The target was the Na+-translocating membrane potential-generating system MpsC domain-containing protein from Bacillaceae.

Target sequence: MEPISKKKIATLYTQISQEIFNVGVNTQKIDIIDNKILILAQSKRMPALEALSEEYRELVMSLDAALSTKYKKMLKQKVELLFDIQVTSLFRDYDPVTENSCTVICFK

Starting nanobody, numbered sequentially along the chain: QLQLVESGGGLVQAGGSMRLSCAASRNIRGYVLGWHRQAPGKQRELVAKIEGSKASYADSVKGRFTISRDNTKNTVYLQMNSLKVEDTAVYYCAADTLEDFGIYWGQGTQVTVSS

Predicted starting complex, target first:
Amino acid sequence: MEPISKKKIATLYTQISQEIFNVGVNTQKIDIIDNKILILAQSKRMPALEALSEEYRELVMSLDAALSTKYKKMLKQKVELLFDIQVTSLFRDYDPVTENSCTVICFK
Amino acid sequence: QLQLVESGGGLVQAGGSMRLSCAASRNIRGYVLGWHRQAPGKQRELVAKIEGSKASYADSVKGRFTISRDNTKNTVYLQMNSLKVEDTAVYYCAADTLEDFGIYWGQGTQVTVSS
Repeated sequence: MEPISKKKIATLYTQISQEIFNVGVNTQKIDIIDNKILILAQSKRMPALEALSEEYRELVMSLDAALSTKYKKMLKQKVELLFDIQVTSLFRDYDPVTENSCTVICFK
Repeated sequence: QLQLVESGGGLVQAGGSMRLSCAASRNIRGYVLGWHRQAPGKQRELVAKIEGSKASYADSVKGRFTISRDNTKNTVYLQMNSLKVEDTAVYYCAADTLEDFGIYWGQGTQVTVSS
């Protein structure tokens, strides 16, 4: 069994970002610390959410939560199918002001 | 587009056996194939996967379930033996590769294990 490949994780992360958000990933840095995969990435805010963010704040917050939930489900399913790991927890947040995201995959 | 169709589900008594089939619409060479299941009120979970000839299993089914594939028939199978009531779920066939976006899913087939 080979160690987890940062390059394959980066490819996977970019694929999911394109599928769910229809945006690319500008930069990303992946670290593997014990049984955790840390992904720090920069990607543009979805234009529709950006356009609505001030006037429709509560609706945009709900949409952000739903998109994050969908992203995490897809990431867990793809990681478990494509790699030899079992995800125990998955965390994700996106900061629209800086356009930075943080994702942590806890696995065994 | 790759389409997946499961078959073989149904009702079976505990301790019994059942074989699920998943027919693919195109060549499955190069894909990782998996069987997932979703019990009522639970999240969908991976139970078995096969890449090439290498198979792996969730702990809950290891020793009881066997995944196999026939690339000439574009079909993947799940042989389920020593079935338990807790194996009751909708079973989904899945296919994925790093070259594609998303995961291809079948429609699911119900497996019900009665005591």

Every structure and binding outcome here came from computation, and nothing was measured.

## Candidate 1: G30→P, D100→T, G102→D

Combining G30→P in CDR1 with D100→T and G102→D in CDR3 gave a better predicted binder, which became the parent for further swaps. A backbone hydrogen bond to target K78 was lost at binder position 102 but appeared at T100 and F101. Binder F101 also settled against target M74, and binder H36 against target L81. Position 30 made no lasting contact before or after. CDR3 may have fitted better around K78, but no single swap could be credited.

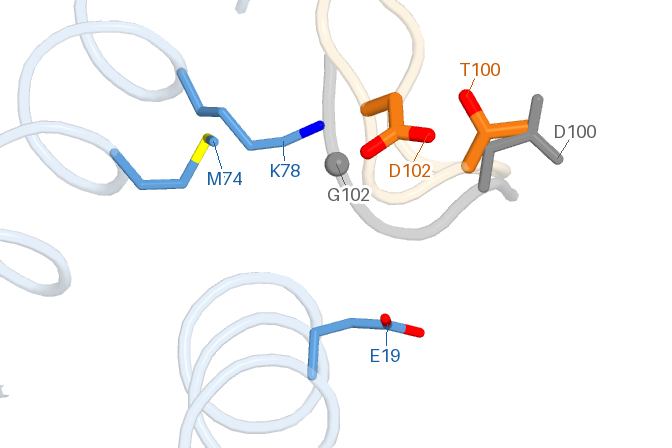
D100→T and G102→D beside target E19, M74 and K78, with old side chains gray, new ones orange and target residues blue. These views use one predicted model apiece and draw its polar contacts as dashes; only those that persist from model to model count as bonds in the text.

## Candidate 2: L98→Q, T100→Y

The CDR3 pair L98→Q and T100→Y was predicted to be very harmful, leaving no reliable binding pose. Binder L98 had rested against target K8, L12 and L82. Polar glutamine may have suited that greasy patch poorly, or bulky tyrosine may have disturbed the loop near target K78.

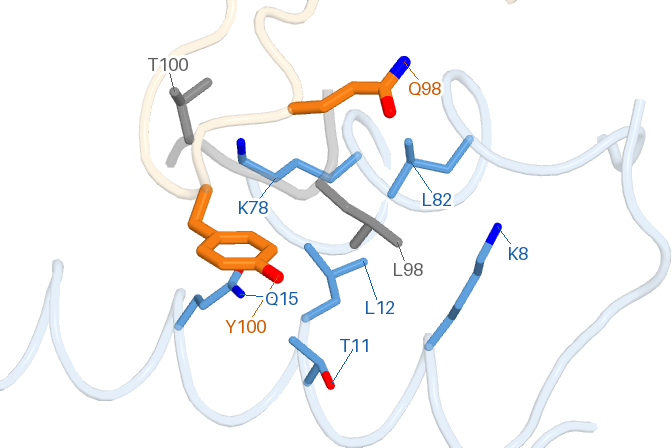
L98→Q and T100→Y with target K8, L12, K78 and L82.

## Candidate 3: K49→M

On its own, K49→M in CDR2 made a far poorer predicted binder that could not be placed with confidence. The lysine had formed a salt bridge with target D84 and hydrogen bonds to the backbone of target E80, L81 and F83. Methionine offered similar length without the charged tip, suggesting that these polar bonds mattered.

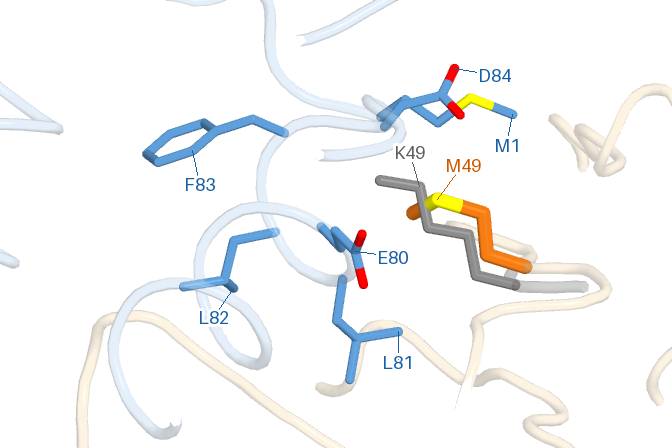
K49→M near target E80, L81, F83 and D84.

## Candidate 4: I103→E

The CDR3 swap I103→E was predicted to be severely harmful, and no dependable complex emerged. Isoleucine had lain against target M74, Q77, K78 and L81. Despite the nearby lysine, this surface probably favored hydrocarbon over a partly buried negative charge.

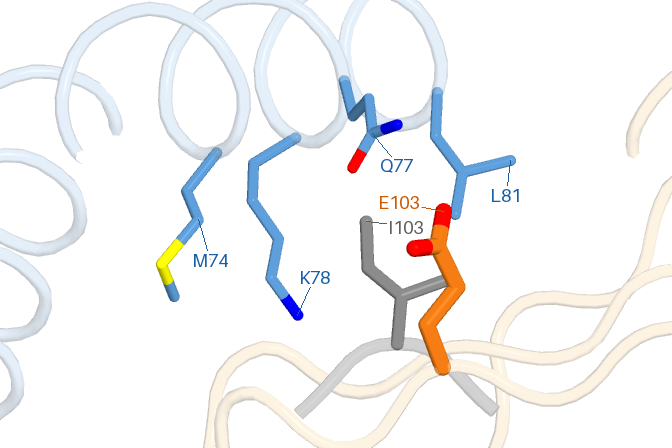
I103→E among target M74, Q77, K78 and L81.

## Candidate 5: D96→G

Removing a CDR3 side chain with D96→G was predicted to be helpful, and this candidate became the parent. Aspartate had made a salt bridge with target K78 and pressed against L81 and L82, which glycine only brushed. Some contacts elsewhere disappeared, but binder L98 gained target F83, and binder F101 gained target T11 and L12. Extra room or flexibility may have let the loop seat its hydrophobic residues better, outweighing the lost bridge.

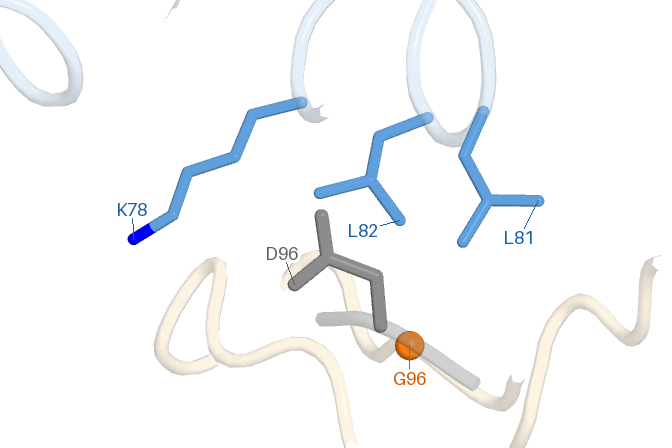
D96→G beside target K78, L81 and L82.

## Candidate 6: T97→R, T100→D

A poorer predicted binder resulted from T97→R and T100→D in CDR3. Position 97 grazed target L82 either way, while D100 gained a backbone hydrogen bond to target K78. However, binder L98 and F101 lost the packing they had gained in candidate 5, hinting that it was worth more than added hydrogen bonds.

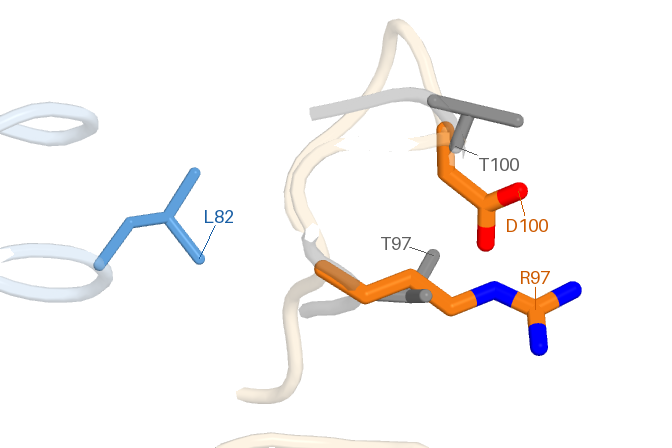
T97→R and T100→D with target L82.

## Candidate 7: E51→R

Reversing a CDR2 charge with E51→R was predicted to be harmless but no improvement, so the parent stayed. Glutamate had lacked a stable partner, whereas arginine formed a salt bridge with target E2. Meanwhile binder K49 lost its bridge to target D84, so gain and loss may have cancelled.

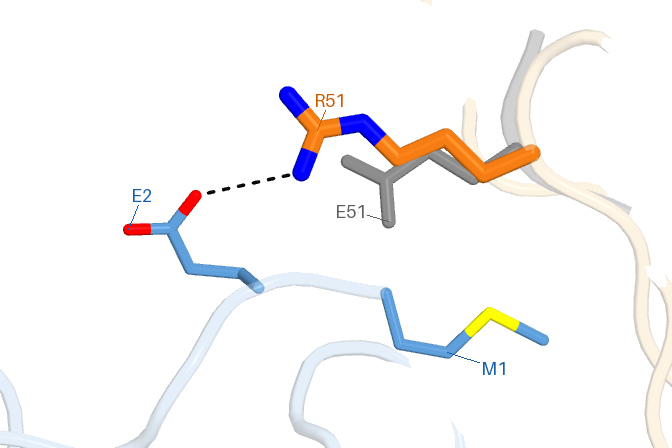
E51→R near target M1 and E2.

## Candidate 8: G34→N, F101→G, I103→N

Together, G34→N in CDR1 and F101→G and I103→N in CDR3 yielded a much poorer predicted binder with no trustworthy pose. Binder G34 had only skimmed target L81, but F101 had covered target T11, L12, L82 and F83, and I103 had covered target Q77, K78 and L81. Stripping out two large hydrophobic side chains was a likely cause.

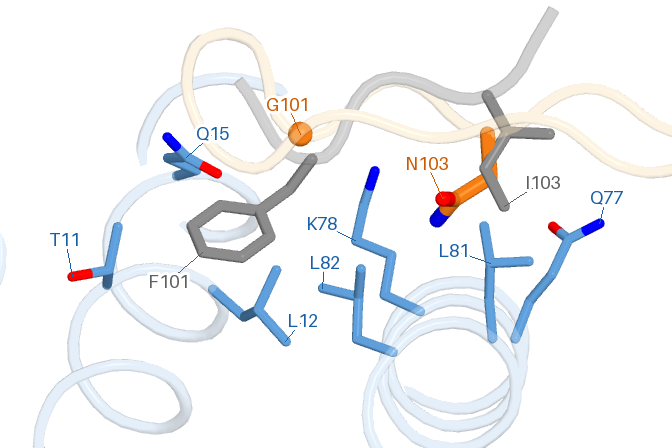
F101→G and I103→N with target T11, L12, Q77, K78, L81 and L82.

## Candidate 9: A94→Y, F101→A

Pairing A94→Y with F101→A in CDR3 was predicted to be highly harmful, and the nanobody's placement became uncertain. Alanine probably could not fill the space left by the phenyl ring. Tyrosine may also have crowded target L81, which binder A94 had lightly touched.

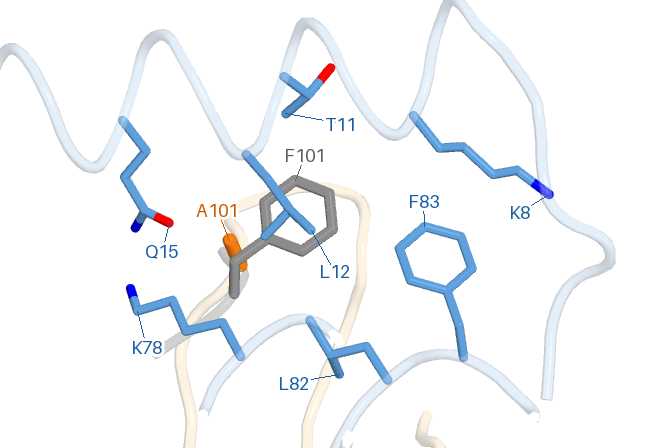
F101→A beside target T11, L12, L82 and F83.

## Candidate 10: G96→N, T97→L

With G96→N and T97→L in CDR3, the nanobody was a far poorer predicted binder and lacked a convincing pose. Both original residues had made only glancing contact around target L82. Restoring a side chain at 96 may have removed the freedom glycine provided, although the leucine's effect could not be separated.

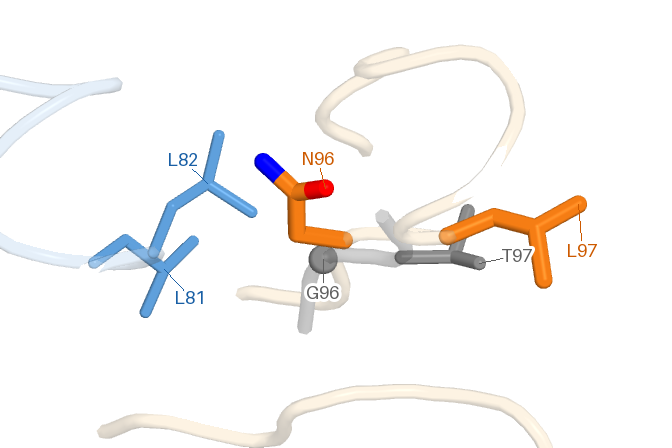
G96→N and T97→L near target L81 and L82.

## Candidate 11: L33→Q, F101→K

The swaps L33→Q in CDR1 and F101→K in CDR3 were predicted to be very harmful. Position 33 remained at the fringe of target L81. Binder K101 kept the backbone hydrogen bond to target K78 but lost the ring's packing on T11, L12, L82 and F83, suggesting that this bond alone was insufficient. The bridge from binder K49 to target D84 also vanished.

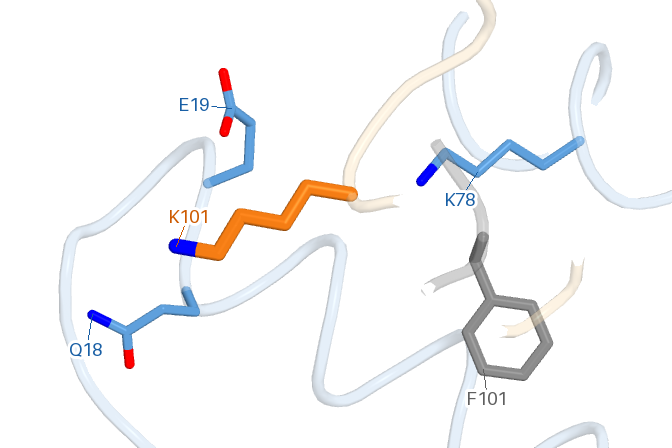
F101→K with target Q18, E19 and K78, the old binder overlaid on the new pose.

## Candidate 12: A95→V

The modest CDR3 enlargement A95→V was predicted to be harmless, with no advantage, and was not kept. Both side chains made only marginal contact with target L81. Elsewhere, binder L46 gained packing on target L81 while binder L98 lost target F83, apparently an even trade.

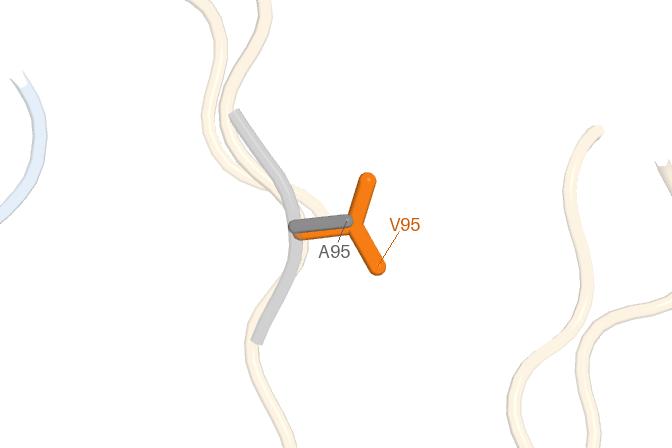
A95→V, with no target residue close enough to draw.

## Candidate 13: G34→R, A94→H, G96→E

A much poorer predicted binder came from G34→R in CDR1 with A94→H and G96→E in CDR3. No credible pose remained. All three small residues had bordered target L81, so larger polar or charged replacements may have filled the room that this leucine needed.

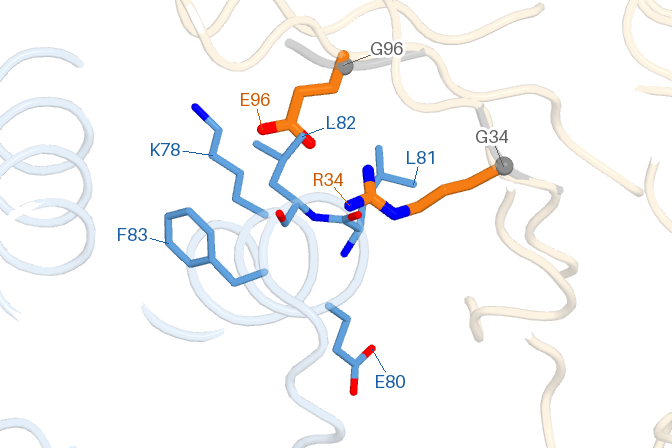
G34→R and G96→E overlaid on the parent's pose, near target K78, L81 and L82.

## Candidate 14: A95→I, G96→M, F101→E

Changing CDR3 through A95→I, G96→M and F101→E was predicted to be strongly harmful. Binder I95 made no persistent contact, while M96 gained packing against target K78, L81 and L82. Yet E101 lost the ring's contacts with target T11 and F83, and binder L98 left target L82 and F83. The new packing apparently could not offset those losses and a charge on a hydrophobic patch.

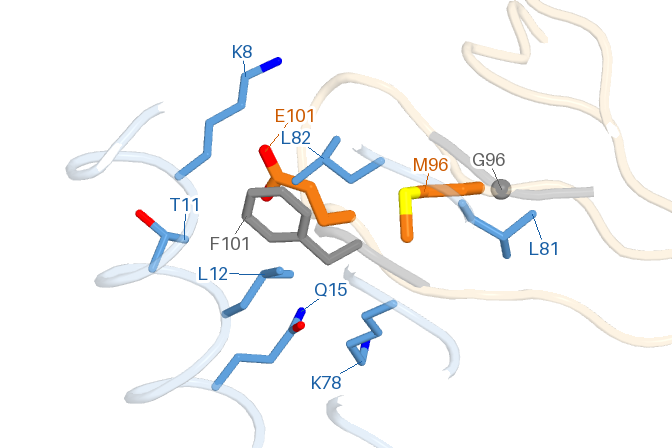
G96→M and F101→E with target T11, L12, K78, L81 and L82.

## Candidate 15: K49→Y, A94→Y, L98→F

Introducing aromatics through K49→Y in CDR2 and A94→Y and L98→F in CDR3 produced a far poorer predicted binder, without a reliable placement. Tyrosine could not reproduce lysine's salt bridge to target D84, and the added rings may have crowded target L81, L82 and F83.

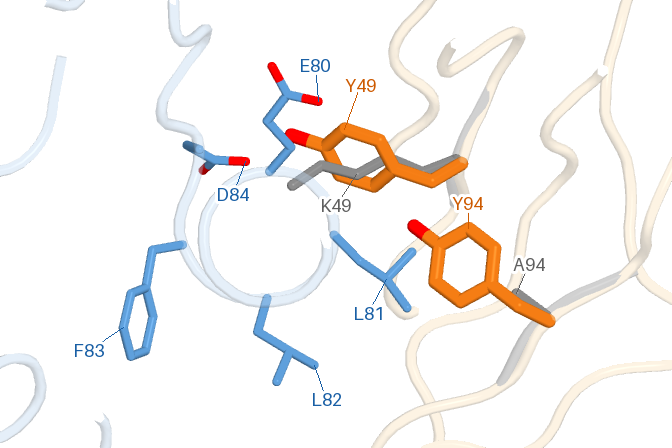
K49→Y and A94→Y overlaid on the parent's pose, beside target E80 through D84.

## Candidate 16: K49→R, T97→S

The conservative pair K49→R in CDR2 and T97→S in CDR3 was predicted to be helpful and was kept. Arginine lost the hydrogen bond to target E80's backbone, retained the one to L81, and added packing to its salt bridge with D84. Binder S56 also hydrogen-bonded to D84, and framework residues H36 and L46 closed onto target L81. Position 97 still only grazed target L82. The contacts pointed toward arginine, but neither swap was tried alone.

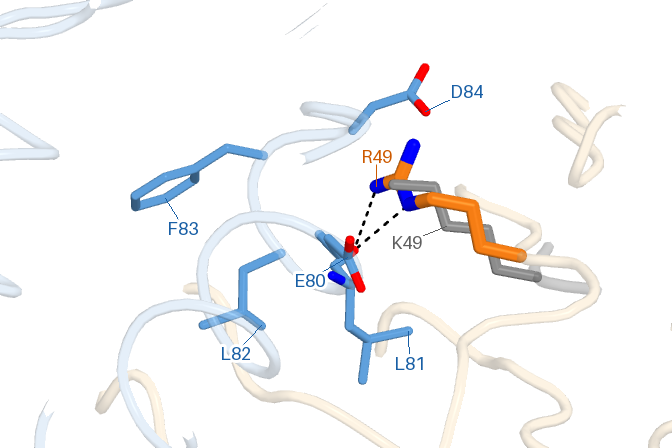
K49→R beside target E80, L81 and D84.

## What the predictions favored

Candidate 16 was the best overall and a far better predicted binder than the start, with a confidently modelled interface. It carried G30→P, K49→R, D96→G, T97→S, D100→T and G102→D.

Final sequence: QLQLVESGGGLVQAGGSMRLSCAASRNIRPYVLGWHRQAPGKQRELVARIEGSKASYADSVKGRFTISRDNTKNTVYLQMNSLKVEDTAVYYCAAGSLETFDIYWGQGTQVTVSS

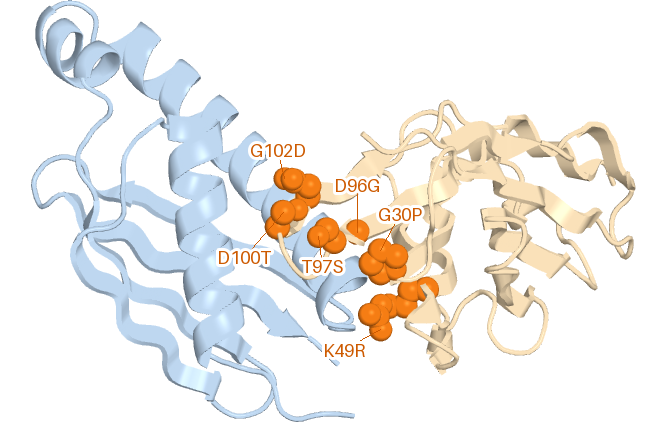
The final complex, with the target pale blue, the binder pale orange and side chains that differ from the start as orange spheres.

The predictions favored hydrophobic cover for the target's helices. Binder F101 lay over target T11, L12, L82 and F83, binder I103 over Q77, K78 and L81, and binder L98 on L82. The nanobody's V32, H36 and L46 surrounded target L81, while CDR3 made backbone hydrogen bonds to target Q15 and K78. Beside this patch, the preferred residue at binder position 49 was long and positively charged, able to reach both target D84 and the nearby backbone. At binder position 96, glycine fared best.

The clearest things to avoid were removing the charge at binder position 49 and adding a negative charge at 103. Replacing L98 or F101, or enlarging positions 34, 94 or 96, also went with much poorer predicted binding, though only combined swaps tested those changes.